Mutations in a minibinder against a Dokdonella repeat protein

The target is a putative repeat protein of the TIGR01451 family, from Dokdonella.

Target sequence: MERIDRFRRGATGALLLASLVAARLAAAGTPAALTITIDDARDFARLGGFLDYTVTLANAGGVDATGVVLANAFPPQLDPAYTTWVCLPSGVGATCTESGSGPLEDANLSIPVGNSLTWLVHAPVRVDATGESVDNAVSATWNSTTVNALDSDALVIFREGFDTPYGDGS

Starting binder sequence: DMIIISDDELITSAEEAKELLREVLEEVEGRSFVVIFTSPAELADEVRRALEEVIEESGIEVKMLKPVSHNGYVTFYIVREAPQ

Predicted starting complex, target first:
């Protein structure tokens, strides 16, 4: 058994991932109250595999945020029937639903100043998925203002043995 | 810095669950991590007990979140947040 081959590793420190994304989005500032990110540390979505998304919603503003709503435009290539998620609050007073199944969604979130909420979404890619990419979009709405983030993975169609010249079993 | 460790394959026995978690716990060396394992629901009770046994043996302060059931499967999340 190839133990290392069975594990996938991603750096999920929101600060670390934000640093990599900030090379494309600009340095963190404080003008917006809430910021949201989504990333799965991959460029590709493989049929029949899993994607592990990290969604981070952080309050970099000057007031505590309450009544926040999180929504996820769940991509059709992912199977919601086998999707699970958990929420990990950071700091004292941040609140969310601890876990769920199906497309990521929550409401009545509380995110005090300087705190964040992190969701880990474990989602299978359908074996019959089609299209060029898996586009997973999340949004958070607070006081009628919405922030959005998008992660895109190229959809790759691998058959077992496809990378061999003709599949030795043909 | 939180490491996410997940498996693309289902856990098919309590023995496999123990072996995989022990391997992960050796590799993380006191870092913050989340380990994500999925098993068929019919094995979930024995897998959960196996994971709890390894957690207890390790002496590492980790939290296993409430398992998440979904369509004949159960997903386990084992979390360690390193103290500041």
């Amino acid at each position: 058994m190839e133990r290392i081959d069975r594990f996938r590793r991603g750096a999920t420190g929101a600060l670390l991932l934000a640093s990599l994304v900030a090379a494309r989005l600009a340095a963190a500032g404080t003008p917006a109250a809430l910021t949201i990110t989504i990333d799965d540390a991959r460029d590709f979505a493989r049929l029949g595999g899993f994607l592990d998304y990290t969604v981070t919603l952080a309050n970099a503003g000057g007031v505590d945020a309450t009544g926040v709503v999180l929504a996820n435009a769940f991509p059709p290539q992912l199977d919601p029937a086998y999707t699970t998620w958990v929420c990990l609050p950071s700091g004292v007073g941040a609140t969310c639903t601890e876990s769920g199944s199906g497309p990521l969604e929550d409401a009545n979130l509380s995110i005090p100043v300087g705190n964040s909420l992190t969701w880990l979404v474990h989602a299978p890619v359908r074996v019959d998925a089609t299209g060029e990419s898996v586009d997973n979009a999340v949004s958070a709405t607070w006081n009628s203002t919405t922030v959005n983030a998008l992660d895109s993975d190229a959809l790759v169609i691998f058959r077992e043995g496809f990378d061999t010249p003709y599949g030795d079993g043909s | 810095d939180m490491i996410i460790i997940s498996d693309d394959e289902l856990i098919t026995s309590a023995e496999e669950a123990k072996e995989l978690l022990r391997e992960v716990l050796e590799e993380v060396e006191g870092r913050s991590f989340v380990v994500i394992f999925t098993s068929p629901a019919e094995l979930a009770d024995e897998v959960r007990r196996a994971l709890e046994e390894v957690i207890e043996e390790s002496g590492i302060e980790v939290k296993m979140l409430k398992p998440v059931s979904h369509n004949g499967y159960v997903t386990f999340y084992i979390v360690r947040e390193a103290p500041q």

Every structure and outcome here is a computational prediction, and nothing has been measured.

1. We begin with arginine in place of Lys66, in a binder loop, and predicted binding is unchanged. The lysine only grazes the target's Glu98, while arginine makes a salt bridge with it. A new charge pair need not bring a net gain, and we keep the starting design.

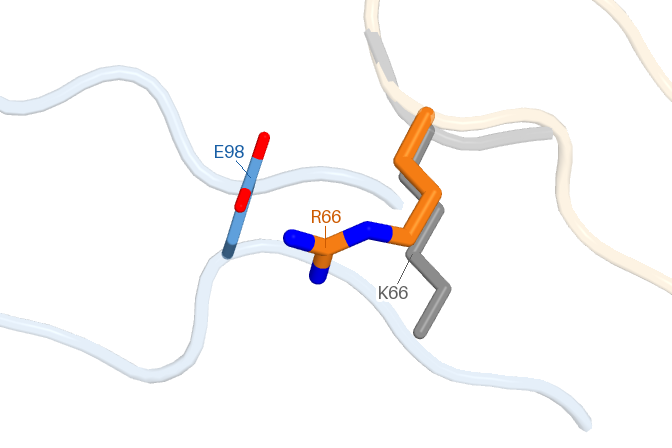
Arginine in place of Lys66 beside target Glu98, with the old side chain gray, the new one orange and the target blue. Each close-up shows one of several predicted models, with close polar atoms joined by dashes; a bond that most other predictions lack is treated as absent in the text.

2. Next come valine in place of Met2, alanine in place of Leu20 and aspartate in place of Asn71. The set is predicted to be tolerated. In the binder's loops, position 2 loses a backbone hydrogen bond to target Thr12 and contact with Leu88, and position 71 loses its bond to target Ala81. However, the helix's Ala20 still meets target Phe7, and binder Leu65 picks up target Leu88, perhaps compensating. The starting design stays.

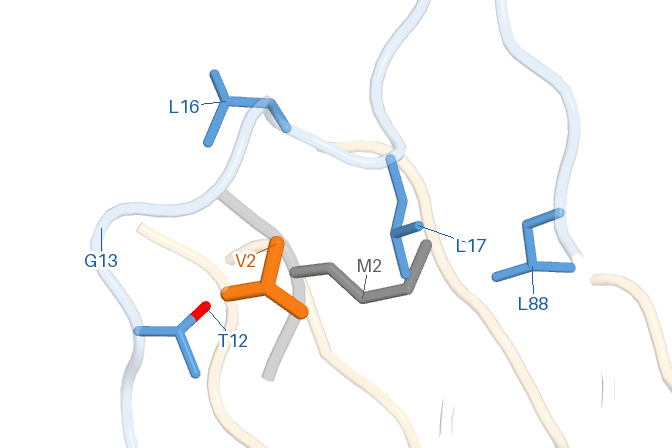
Valine in place of Met2, near target Thr12 and Leu88.

3. With asparagine in place of Asp1 and isoleucine in place of His70, predicted binding improves. Position 1 hardly engages the target either way. In the binder's third strand, His70 lies against target Tyr82 and Ser101, and isoleucine adds Ala81 and Thr84. Its branched, nonpolar side chain may fit this patch better, though neither mutation is tested alone. Both carry forward.

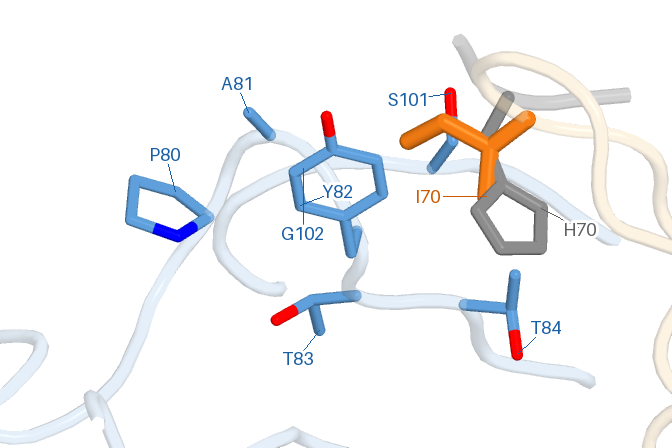
Isoleucine in place of His70, among target Ala81, Tyr82, Thr84 and Ser101.

4. This mutant has glutamate in place of Asp7, valine in place of Ile36 and arginine in place of Asn71. By the model, it is less likely to bind than the best design so far. Position 7 just brushes target Phe50, as before. In the second strand, the shorter Val36 keeps target His122 but loses Asp52. Arg71 rests against target Ala81 and Tyr82 without asparagine's hydrogen bond to the Ala81 backbone. Either loss could matter.

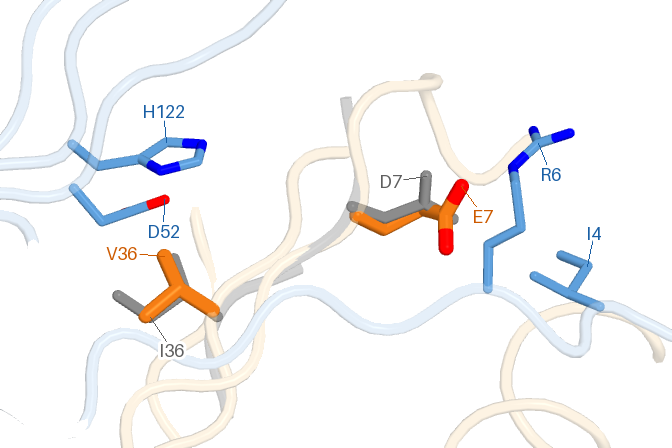
Glutamate in place of Asp7 and valine in place of Ile36, with target Arg6, Asp52 and His122.

5. Serine in place of Thr38, together with leucine in place of Ile70, is predicted to be very damaging. Thr38, in the second strand, hydrogen-bonds to target His122, which serine scarcely reaches. Leu70 keeps all of isoleucine's partners and adds target Thr83. Both mutations remove beta-branching, which generally suits strands, so the cost may lie there or in the lost bond.

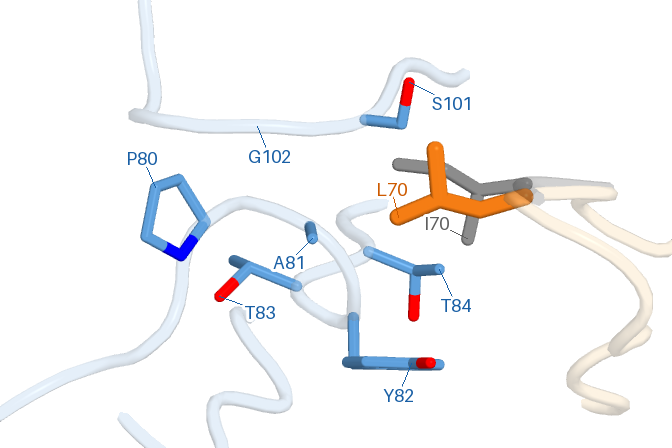
Leucine in place of Ile70, with target Ala81, Tyr82, Thr83 and Thr84.

6. Now take three loop mutations: valine in place of Asp8, leucine in place of Glu9 and aspartate in place of Asn71. Predicted binding falls sharply. Beforehand, Asp8 pairs with target Arg42, Asn71 bonds to target Ala81, and Glu9 has no lasting partner. The mutant cannot be placed reliably, so its contacts are unknown. Since Asp71 is tolerated in mutant 2, suspicion falls on making the acidic pair hydrophobic.

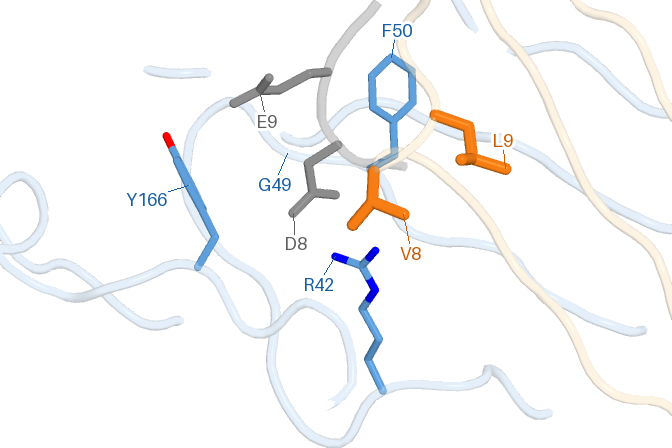
Valine in place of Asp8 and leucine in place of Glu9, overlaid on the earlier pose near target Arg42 and Phe50.

7. Here we have leucine in place of Ile4, tyrosine in place of Ser6 and threonine in place of Tyr77. The model makes this mutant far less likely to bind. The binder's first strand gains backbone bonds to target Gly10 and Arg8, but loses Ser6's hydrogen bond to target Asp52. In the fourth strand, the small Thr77 keeps target Val86 while giving up Leu120 and the hydrogen bonds to Thr84. Binder Thr75 also comes off that threonine. These losses apparently outweigh the gains, which include new contacts with target Glu98.

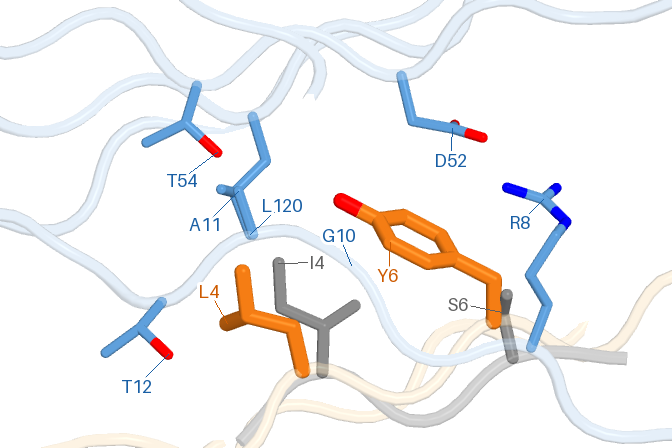
Leucine in place of Ile4 and tyrosine in place of Ser6, with target Arg8, Gly10, Asp52 and Leu120.

8. Valine in place of Ile4, paired with leucine in place of Val34, reduces predicted binding. Position 4 trades contact with target Asp52 for a backbone bond to Gly10 and contact with Thr12. Position 34, in the second strand, sits against target Leu120 either way. The contacts do not explain the decline.

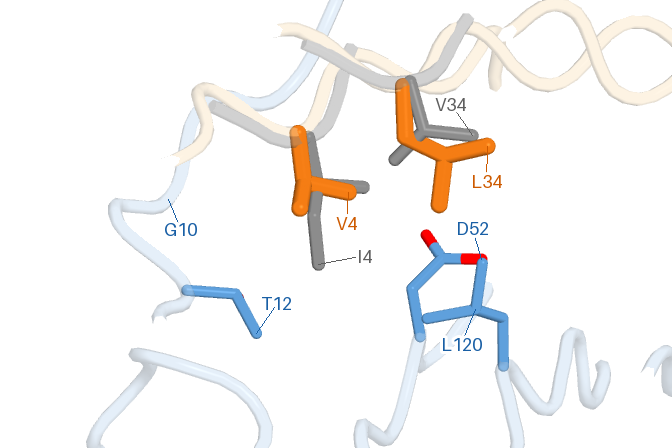
Valine in place of Ile4 and leucine in place of Val34, with target Gly10, Thr12, Asp52 and Leu120.

9. Alanine in place of Ser6, in the first strand, is predicted to be damaging. Alanine still touches target Asp52, but has no hydroxyl to hydrogen-bond with the carboxylate. As this is the only mutation, that bond is the likely reason serine does better.

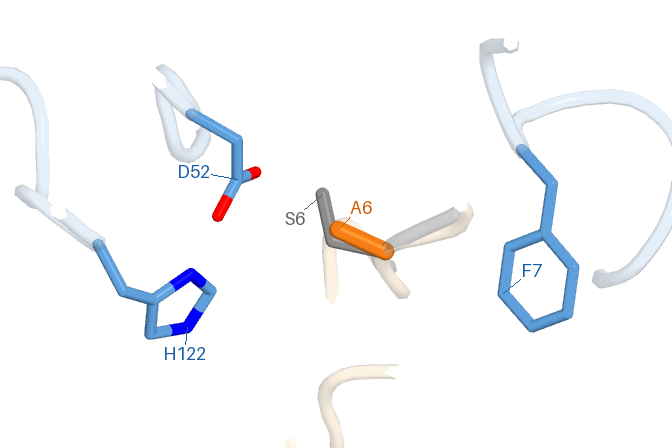
Alanine in place of Ser6, with target Phe7, Asp52 and His122.

10. With alanine in place of Ile36 and phenylalanine in place of Ile70, the design is less likely to bind, by the model. Ala36 retains target His122 but loses Asp52, Phe70 loses target Ser101, and the binder shifts on the target. Too little bulk at one site, or too much at the other, could be responsible.

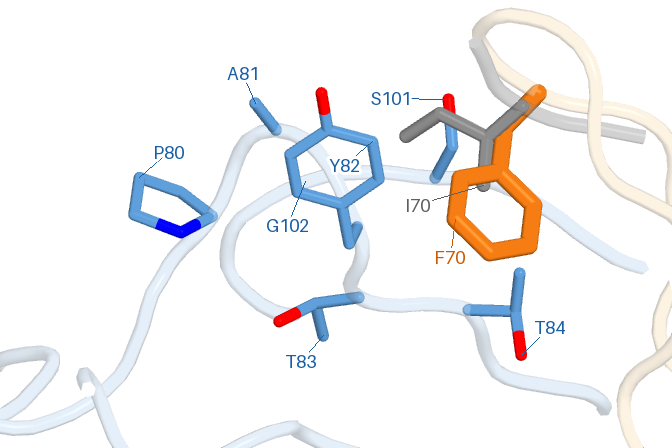
Phenylalanine in place of Ile70, with target Ala81, Tyr82, Thr84 and Ser101.

11. Valine in place of Ile4 now appears alone, and it is predicted to be advantageous. Contact with target Asp52 gives way to a backbone bond with Gly10, and binder Met2 settles against target Leu88. The smaller side chain may help the strands of the two proteins pair. This also points to Leu34 as the liability in mutant 8. Val4 joins the best design so far.

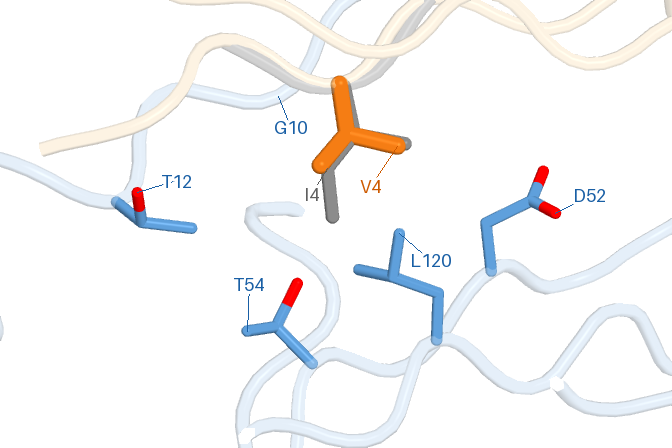
Valine in place of Ile4, with target Gly10, Thr12 and Asp52.

12. Consider methionine in place of Leu20 and alanine in place of Val68. Predicted binding is greatly reduced. On the first helix, Met20 keeps target Phe7 and adds Arg6, while in the third strand Ala68 still meets target Thr84. The contacts offer no clear cause, although alanine covers less surface and is a poorer strand former than valine.

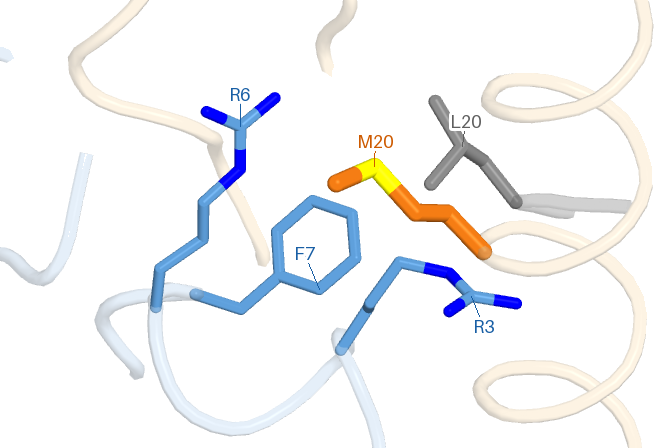
Methionine in place of Leu20, with target Arg3, Arg6 and Phe7.

13. Tryptophan in place of Tyr77 makes the design more likely to bind, by the model. Tyrosine hydrogen-bonds to target Thr84 and leans on Val86. Tryptophan gives up those bonds but spreads over target Thr84, Trp85, Val86, Leu120 and His122. Its broad ring probably buries enough of this strand surface to repay the loss. We carry Trp77 forward.

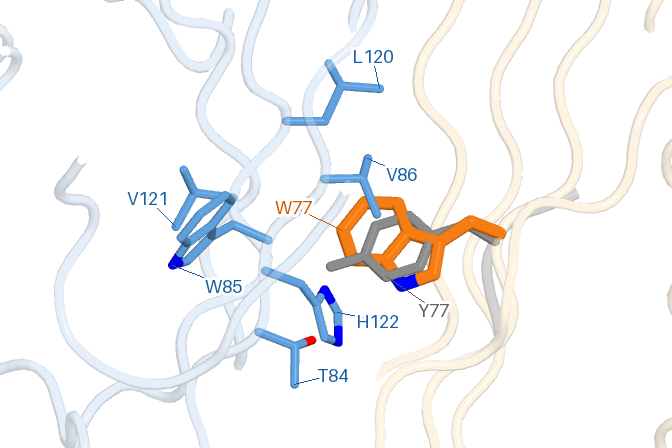
Tryptophan in place of Tyr77, with target Thr84, Trp85, Val86, Leu120 and His122.

14. This mutant combines aspartate in place of Glu27, phenylalanine in place of Val68 and serine in place of Thr75. It is predicted to be severely damaging. In the best design so far, the helix's Glu27 forms a salt bridge with target Arg9, and binder Val68 and Thr75 both press on target Thr84, Thr75 also hydrogen-bonding to it. No trustworthy arrangement emerges for the mutant, so a shortened acid, a crowding ring and a missing methyl group all remain possible causes.

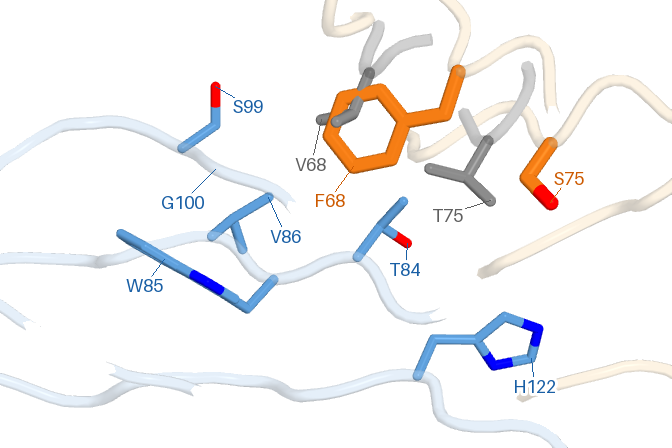
Phenylalanine in place of Val68 and serine in place of Thr75, around target Thr84 and Val86.

15. With glutamate in place of Asp8, tyrosine in place of Arg31 and leucine in place of Met64, all in loops, predicted binding is improved. Asp8 simply rests against target Arg8. The longer glutamate forms a salt bridge with it, reaches target Phe50 and makes a backbone bond with target Arg6, to which binder Leu10 now also bonds. Positions 31 and 64 have no stable target contact before or after, so Glu8 is the likeliest contributor, though it is not isolated. All three are kept.

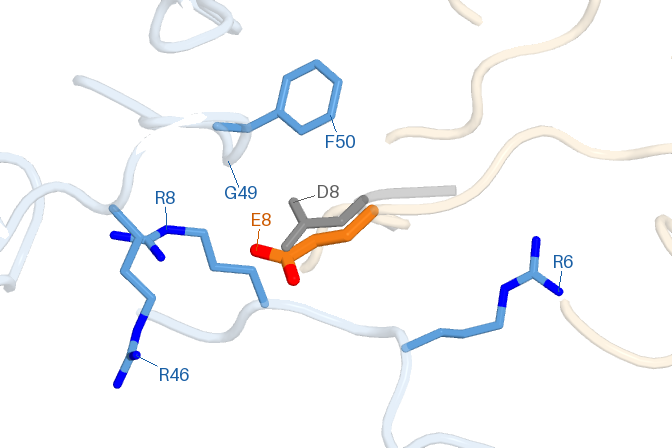
Glutamate in place of Asp8, with target Arg6, Arg8 and Phe50.

Mutant 15 is the best design overall, carrying Asn1, Val4, Glu8, Tyr31, Leu64, Ile70 and Trp77. Its interface is modelled with confidence, and its predicted binding is far better than the starting design's.

Final sequence: NMIVISDEELITSAEEAKELLREVLEEVEGYSFVVIFTSPAELADEVRRALEEVIEESGIEVKLLKPVSINGYVTFWIVREAPQ

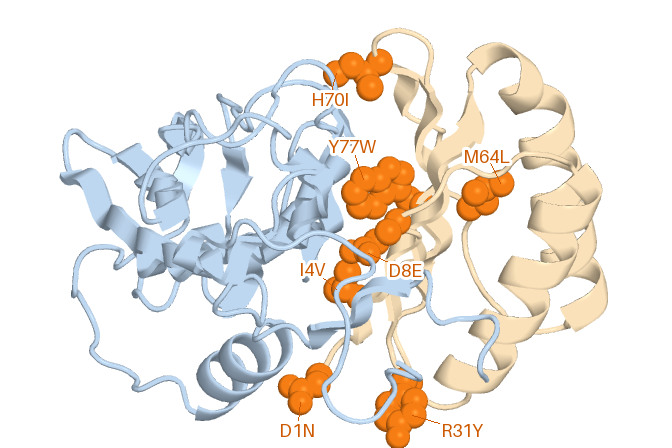
The final complex, with the target pale blue, the binder pale orange and the side chains that differ from the start as orange spheres.

So what does this target want? The predictions favor a first binder strand that pairs with the target backbone at Arg8 and Gly10, with a compact valine at position 4 and a serine at 6 to bond with target Asp52. They favor acidic residues facing the target's arginines, including binder Glu8 by Arg8 and Glu27 by Arg9, and nonpolar ones, such as binder Leu20, around target Phe7.

Across the target surface from Ala81 to Val86 and on to Leu120 and His122, they favor isoleucine at binder position 70 and tryptophan at 77, supported by the beta-branched Val34, Ile36, Thr38, Val68 and Thr75. They argue against removing the hydroxyl at position 6 or enlarging Val34. Less certainly, since these mutations come in combinations, they also argue against making positions 8 and 9 hydrophobic, shrinking 36 or 77, resizing 68, or putting leucine or phenylalanine at 70.